# Designing a nanobody against RstC

The target was RstC, a small protein from Vibrio, and the binder was a nanobody of 115 residues.

Target sequence: MTIKGYTFSDAESKLNGISNISVFLRTGACPKELSFELIDHMHGEIESLQGILSFIRESKPKSDQSDLKIESIA

Starting nanobody: QVQLQESGGGLVQAGGSLRLSCAVSGITSSIDTAYWYRQAPGKQRELVAIILKKGSAAYADSAKGRFTISRDNTKNTVYLQMDNLKPEDTAVYYCNANVGILNYWGQGTQVTVSS

A model of the two together, with the target as the first chain:
């Protein structure tokens, strides 16, 4: 199930990280330059989350078939 | 298997210092972004500090000026230097890091600050 794919737990971890970063940004405690870096990072995390969710939506939990031959990298 | 192992927690008097370490093993790529969280009894887990791959860092208001997150990419280790500790800093501290696109948690280390 999780051997070569993503799980809902992976998606939850990304979502929680994005949410926590947004709290940092909302407080206004960050210097403006760091805020841009955090926003860029958050965009990357959102893209990763979208990819994880796309994978889950398109695959079944018990699908063991993998067309990829490399176990360590998808 | 990617594993995160925290160390450096313990009992310390108020005003004291501790340095937490988070050693990341089982990786084939470098650590991307790393985080320190904490969870006090009866409270929600909160983000304390973040360090980006390039080294830029941000902190929660409660940690600003007292805590410093850092990383040593040659040792695949992330640190949290905690100075001027207060009883309200008492919590289980968790390391969390991205390796590739996946995110991993450590088991946590207890920090107890006595008054």
């Amino acid at each position: 199930m999780t051997i070569k794919g993503y799980t809902f737990s992976d998606a939850e971890s990304k979502l929680n990280g994005i949410s926590n970063i947004s709290v940092f940004l909302r407080t206004g405690a960050c210097p403006k330059e760091l805020s841009f870096e955090l926003i860029d990072h958050m965009h990357g995390e959102i893209e990763s989350l979208q990819g994880i969710l796309s994978f889950i939506r398109e695959s079944k939990p018990k699908s063991d078939q993998s067309d990829l031959k490399i176990e360590s990298i998808a | 298997q990617v594993q995160l192992q925290e160390s450096g927690g313990g009992l310390v008097q108020a005003g004291g210092s501790l340095r937490l370490s988070c050693a990341v093993s089982g990786i084939t790529s470098s650590i991307d972004t790393a985080y320190w969280y904490r969870q006090a009894p009866g409270k929600q887990r909160e983000l304390v500090a973040i360090i980006l791959k390039k080294g830029s860092a941000a902190y929660a208001d409660s940690a600003k000026g007292r805590f410093t997150i850092s990383r040593d990419n040659t040792k695949n280790t992330v640190y949290l230097q905690m100075d001027n500790l207060k009883p309200e800093d008492t919590a289980v501290y968790y390391c969390n890091a991205n390796v590739g696109i996946l995110n991993y948690w450590g088991q946590g280390t207890q920090v107890t600050v006595s008054s």

The site was mostly helical. It included the target's hydrophobic Ile21, Phe24, Leu34 and Leu38, its polar or charged Lys14, Asn20, Glu37, His41 and Glu45, and loop residues such as Tyr6 and Ala29. Residues are numbered sequentially along each chain, without an antibody numbering scheme.

However plausible, all structures and binding effects here were computed rather than measured. Each step tested substitutions in the current lead, the best nanobody up to that point.

## 1. Ala57→Thr and Ala58→Val

In CDR2, Ala57 grazed target Leu34, while Ala58 packed against target Phe24 and Leu34. Together, the substitutions produced a predicted gain in binding and were kept.

Thr57 remained peripheral, and Val58 lay against target Phe24 and Cys30. Elsewhere, binder Asn103 gained a hydrogen bond to target Lys14, and binder Ile50 lost contact with target Leu38. Valine may have filled the hydrophobic patch better, but neither substitution was tested alone.

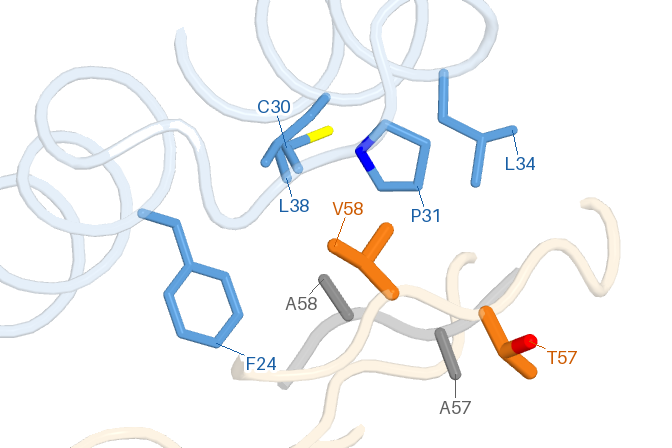
Ala58→Val and Ala57→Thr near target Phe24, Cys30 and Leu34, with old side chains gray, new ones orange and target residues blue. Here and below, any dashes link polar atoms that lie close in one sampled model; the description keeps to bonds found in a majority of the models.

## 2. Asn98→Pro

Asn98 in CDR3 hydrogen-bonded to target Glu45. Swapping in proline left the nanobody a stronger predicted binder, and this became the current lead.

Pro98 only brushed target Lys14, His41 and Glu45, while binder Lys64 gained packing against target Ala29. Proline restricts the backbone, so a steadier loop may have outweighed the lost hydrogen bond.

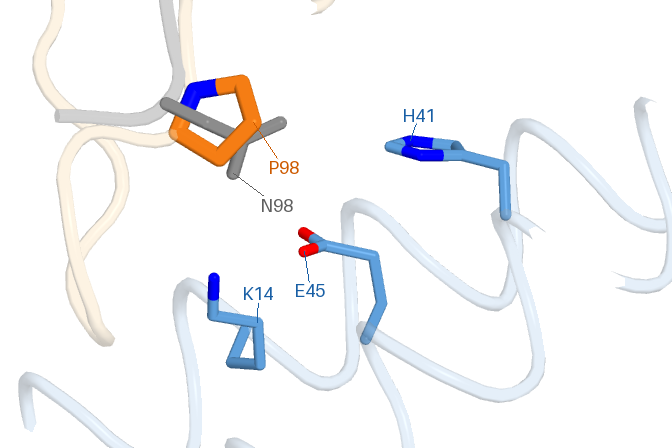
Asn98→Pro with target Lys14, His41 and Glu45.

## 3. Ile50→Thr and Leu102→Tyr

Ile50 in CDR2 rested on target Phe24, and Leu102 in CDR3 on target Tyr6 and Asp10. The predicted binding outlook was strongly negative, and the pair was dropped.

No reliable bound arrangement emerged. Threonine may have weakened a hydrophobic contact, or tyrosine may have been too bulky.

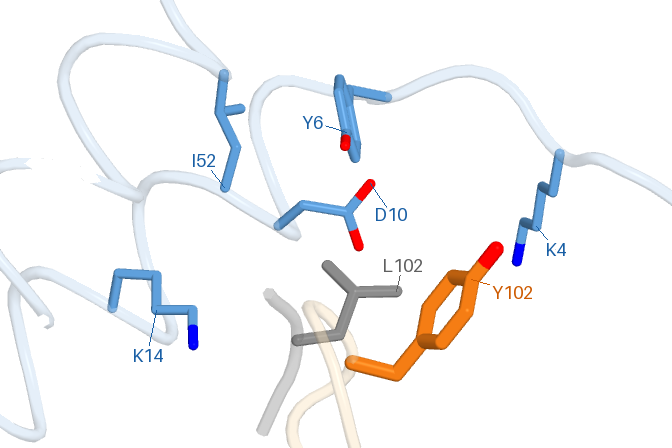
Leu102→Tyr with target Tyr6, Asp10 and Lys14.

## 4. Asn103→Lys

Asn103 in CDR3 hydrogen-bonded to target Lys14. Against the current lead, the lysine variant fell far short in predicted binding and was discarded.

Its placement on the target was uncertain. Lysine cannot accept a hydrogen bond when charged, and it would probably have repelled target Lys14.

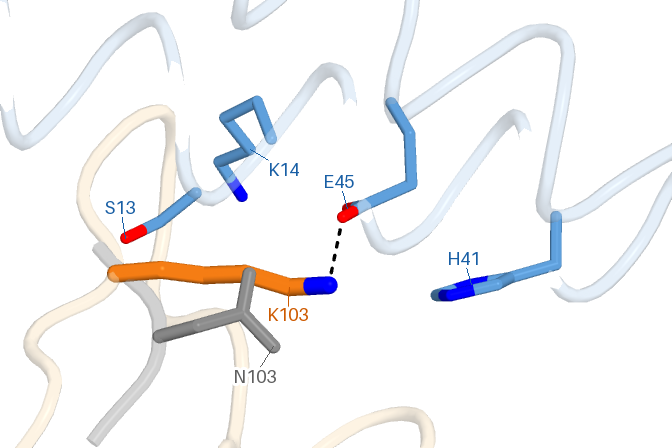
Asn103→Lys with target Ser13, Lys14 and Glu45.

## 5. Leu52→Gln

Leu52 in CDR2 packed against target Glu37, Leu38 and His41. With glutamine, the nanobody was predicted to underperform badly, so leucine stayed.

The complex could not be modelled with confidence. Even charged and polar residues offer carbon surfaces for packing, and an amide probably suited these less well than leucine did.

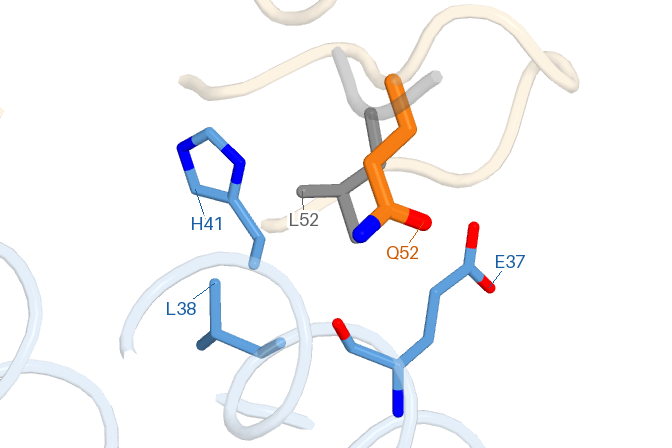
Leu52→Gln laid onto the earlier design's pose, with target Glu37, Leu38 and His41.

## 6. Leu52→Tyr and Tyr59→Gln

Leu52 sat against target Glu37, Leu38 and His41, while Tyr59, also in CDR2, grazed target Phe24 and Ala29. Introduced together, the substitutions caused a large predicted loss in binding and were rejected.

No dependable binding geometry was found. A ring may have fitted poorly in leucine's space, although Gln59 could also have contributed.

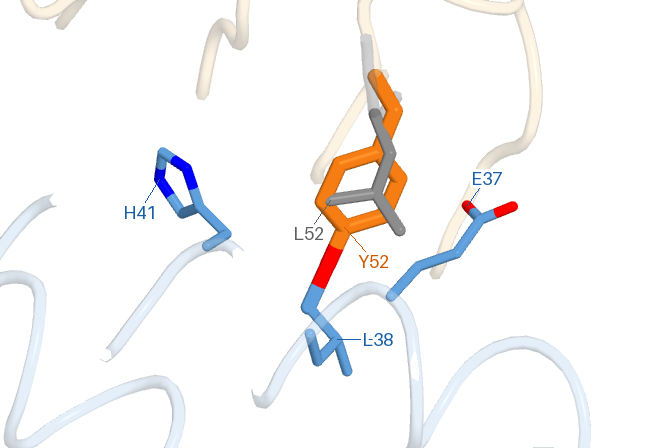
Leu52→Tyr with target Glu37, Leu38 and His41.

## 7. Asn103→Glu

This substitution put a negative charge on the side chain that hydrogen-bonded to target Lys14. Swapping it in left an about equally good predicted binder, and the current lead stood.

Glu103 packed against target Ser13 but formed no salt bridge, and binder Leu47 lost contact with target Ile21. Repulsion from nearby target Glu45 may have offset any attraction to Lys14.

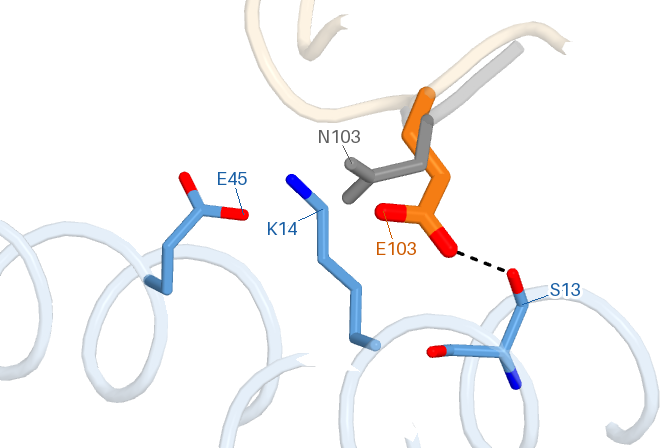
Asn103→Glu with target Ser13, Lys14 and Glu45.

## 8. Leu52→His

Histidine replaced the leucine lying against target Glu37, Leu38 and His41. The binding outlook was computed to be much poorer, and leucine was retained.

The nanobody had no convincing position on the target. A flat, polar ring presumably could not reproduce leucine's branched hydrophobic surface.

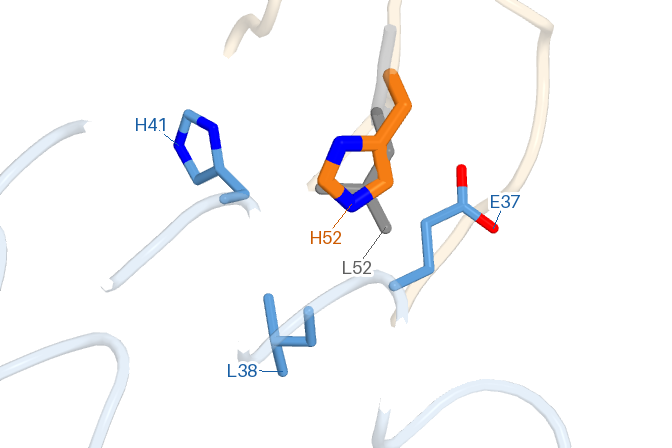
Leu52→His laid onto the earlier design's pose, with target Glu37, Leu38 and His41.

## 9. Leu52→Thr

Threonine offered a shorter side chain at the same contact with target Glu37, Leu38 and His41. It ranked far below the current lead in predicted binding and was dropped.

Again, no trustworthy complex emerged. Taken together, the variants suggested that this position needed both leucine's shape and its nonpolar character.

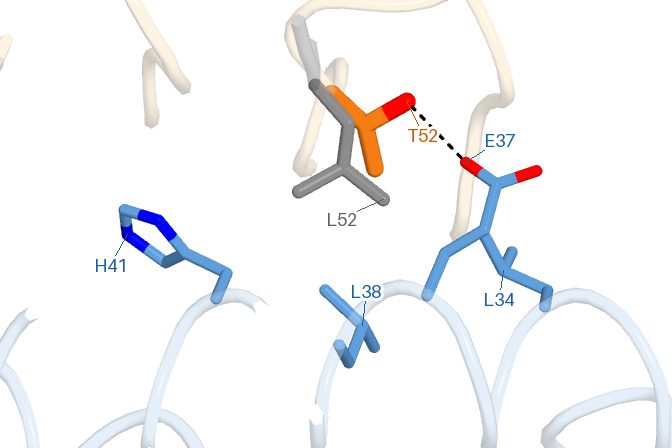
Leu52→Thr with target Leu34, Glu37, Leu38 and His41.

## 10. Ile101→Leu

Ile101 in CDR3 packed against target Tyr6, Ser48 and Ile52, and its backbone hydrogen-bonded to target Lys14. The leucine variant was predicted to outperform the current lead and replaced it.

Leu101 kept all these contacts and also reached target Gly51. Moving the branch farther from the backbone probably let it use the room beside that glycine.

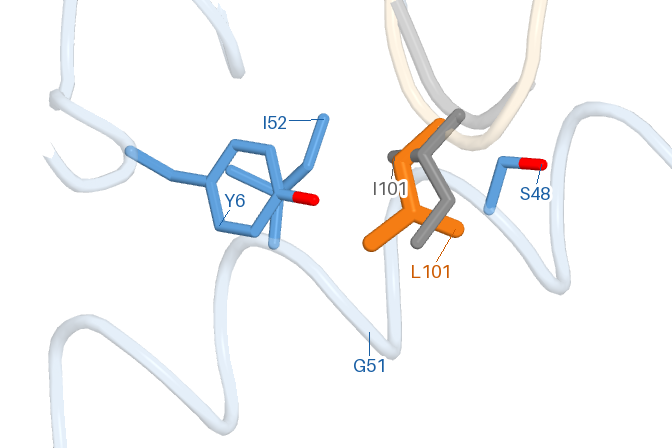
Ile101→Leu with target Tyr6, Ser48, Gly51 and Ile52.

## 11. Tyr35→Arg and Tyr59→Glu

Tyr35 in CDR1 packed against target Ile21 and hydrogen-bonded to target His41, while Tyr59 lightly touched target Phe24 and Ala29. The pair produced a large loss in predicted binding and was discarded.

Arg35 kept the hydrogen bond and formed a salt bridge with target Glu45, but lost the Ile21 packing. Glu59 only grazed target Phe24, and binder Lys64 stopped packing against target Ala29. The salt bridge apparently could not compensate, though either substitution might have been responsible.

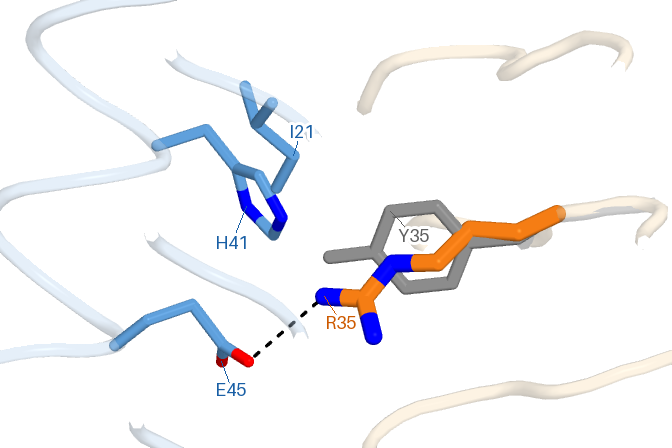
Tyr35→Arg with target Ile21, His41 and Glu45.

## 12. Gly100→Arg and Leu102→Ala

In CDR3, Gly100 skimmed target Ser48, and Leu102 lay against target Tyr6 and Asp10. Swapping in both left the nanobody about as good a predicted binder, so neither was adopted.

Arg100 only brushed target Tyr6 and Ser48. Ala102 kept the Tyr6 contact but lost Asp10, while binder Asn103 gained packing against target Lys14. Leucine's full length seemed dispensable here, unless arginine masked a loss.

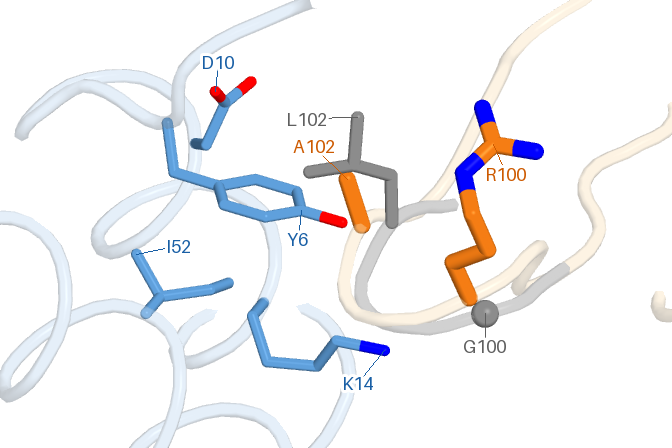
Leu102→Ala and Gly100→Arg with target Tyr6, Asp10 and Lys14.

## 13. Asp32→Lys and Asn103→Glu

Asp32 in CDR1 had no stable target contact, and Asn103 hydrogen-bonded to target Lys14. The predicted outlook was positive, and both substitutions entered the current lead.

Lys32 also made no lasting contact. Glu103 packed against target Ser13 and Lys14 and now formed a salt bridge with Lys14, though it remained near target Glu45. Binder Ile50 regained target Leu38, while binder Leu47 and Ala60 lost packing against target Asn20 and Phe24, respectively.

The salt bridge plausibly helped. However, Glu103 alone had been neutral in step 7, so Lys32 or the intervening Leu101 may also have mattered.

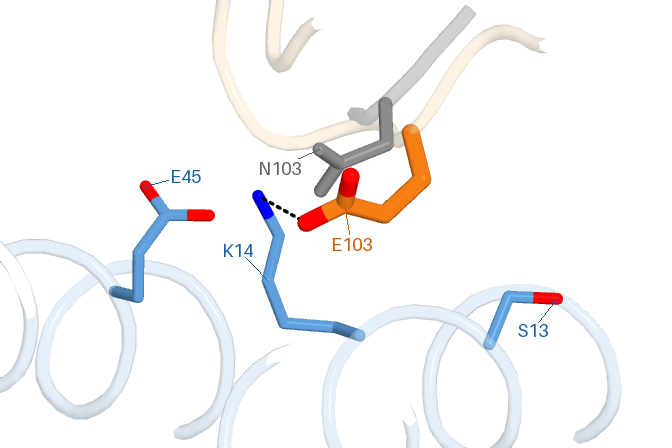
Asn103→Glu with target Ser13, Lys14 and Glu45.

## 14. Thr33→Tyr

Thr33 in CDR1 both packed against and hydrogen-bonded to target His41. The tyrosine variant stood far behind the current lead in predicted binding and was rejected.

Tyr33 kept the packing but lost the hydrogen bond. Binder Leu52, Lys54 and Glu103 also lost packing against target Leu38, Glu37 and Ser13, respectively, suggesting that the large ring disturbed the wider interface.

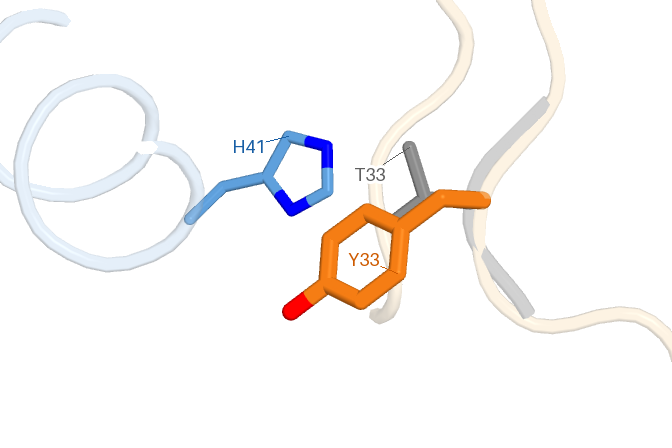
Thr33→Tyr with target His41.

## 15. Lys53→Pro

Lys53 in CDR2 had no persistent contact with the target. The proline variant was predicted to underperform the current lead, so lysine remained.

Pro53 made no steady contact either. Binder Ile50 lost target Leu38, while binder Ala60 regained target Phe24. These contacts did not clearly explain the result, though proline may have strained the loop carrying Leu52.

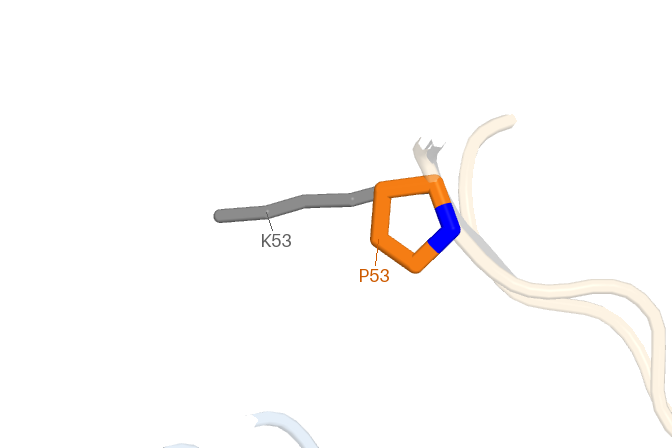
Lys53→Pro, with no target residue close enough to be drawn.

## 16. Val99→Ile and Leu101→Phe

In CDR3, Val99 made no regular target contact, while Leu101 packed against target Tyr6, Ser48, Gly51 and Ile52. The pair produced essentially no net change in predicted binding and was not kept.

Ile99 likewise made no steady contact. Phe101 preserved the packing and the backbone hydrogen bond to target Lys14, while binder Ser56 lost contact with target Leu34. The patch seemed to accept a ring without rewarding it.

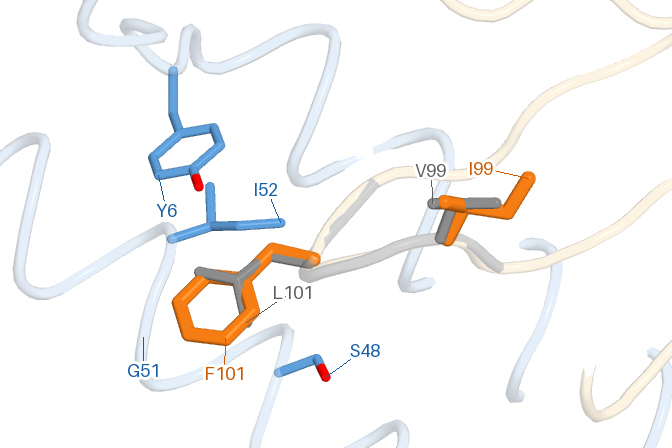
Leu101→Phe and Val99→Ile with target Tyr6, Ser48, Gly51 and Ile52.

## 17. Thr33→Ala

Alanine removed the hydroxyl and methyl groups of the threonine that engaged target His41. Swapping it in left a weaker predicted binder, and threonine stayed.

Ala33 only grazed His41, without a hydrogen bond. Binder Ile50 lost target Leu38, although binder Leu47 and Ala60 regained packing against target Asn20 and Phe24. Both replacements of Thr33 had lost its hydrogen bond, suggesting that a compact hydroxyl side chain suited this position.

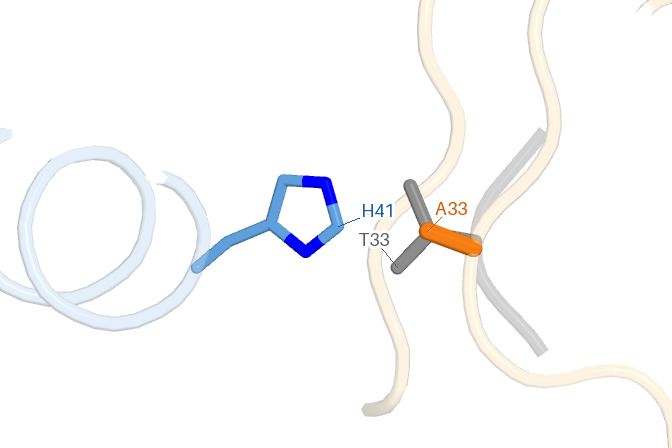
Thr33→Ala with target His41.

## 18. Tyr35→Asn and Leu102→Val

Tyr35 engaged target Ile21 and His41, and Leu102 touched target Tyr6 and Asp10. The predicted binding outlook was sharply negative, and neither substitution was carried forward.

No bound structure could be assigned with confidence. Since position 102 had tolerated alanine in step 12, losing the tyrosine was the likelier cause, but valine was not tested separately.

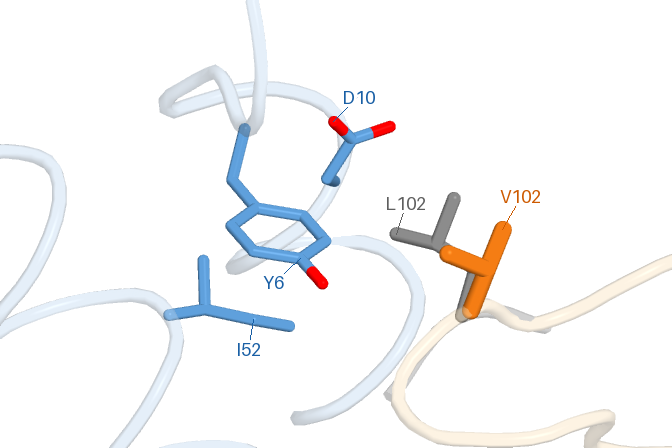
Leu102→Val laid onto the earlier design's pose, with target Tyr6, Asp10 and Ile52.

## The resulting design

The best design came from step 13 and carried Asp32→Lys, Ala57→Thr, Ala58→Val, Asn98→Pro, Ile101→Leu and Asn103→Glu. It was predicted to bind far better than the starting nanobody, with a confidently modelled interface.

Final nanobody: QVQLQESGGGLVQAGGSLRLSCAVSGITSSIKTAYWYRQAPGKQRELVAIILKKGSTVYADSAKGRFTISRDNTKNTVYLQMDNLKPEDTAVYYCNAPVGLLEYWGQGTQVTVSS

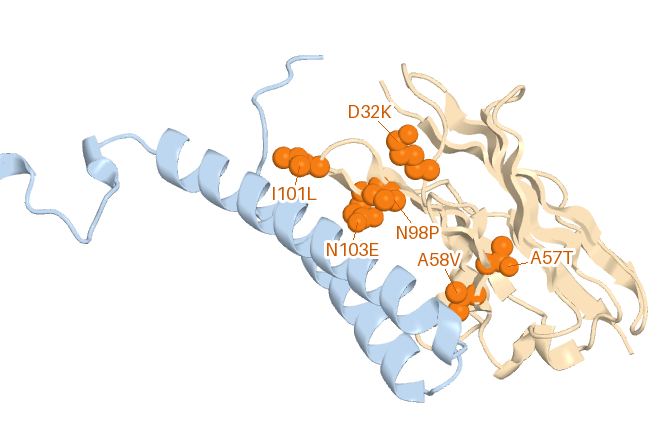
The final complex, with the target pale blue, the binder pale orange and side chains that differ from the start as orange spheres.

## What RstC wanted from a binder

The predictions favored hydrophobic packing, with binder Leu47, Ile50 and Val58 around target Phe24, and Leu52 against target Glu37, Leu38 and His41. Binder position 101 suited leucine beside target Tyr6, Gly51 and Ile52, with phenylalanine apparently tolerated. Proline was favored at binder position 98.

Polar contacts completed the modelled interface. Target His41 was best served by binder Thr33 and Tyr35, although Tyr35 was only replaced in paired substitutions. Glutamate at binder position 103 was favored in combination with Lys32, and formed a salt bridge with target Lys14. Binder Tyr37, Ser56 and Lys64 hydrogen-bonded to target Asn20, Glu37 and the Ala29 backbone, but were never varied.

On the binder, the predictions argued against polar or aromatic replacements for Leu52, a bulky ring or loss of the hydroxyl at position 33, giving up Tyr35, proline at position 53, and a positive charge at position 103.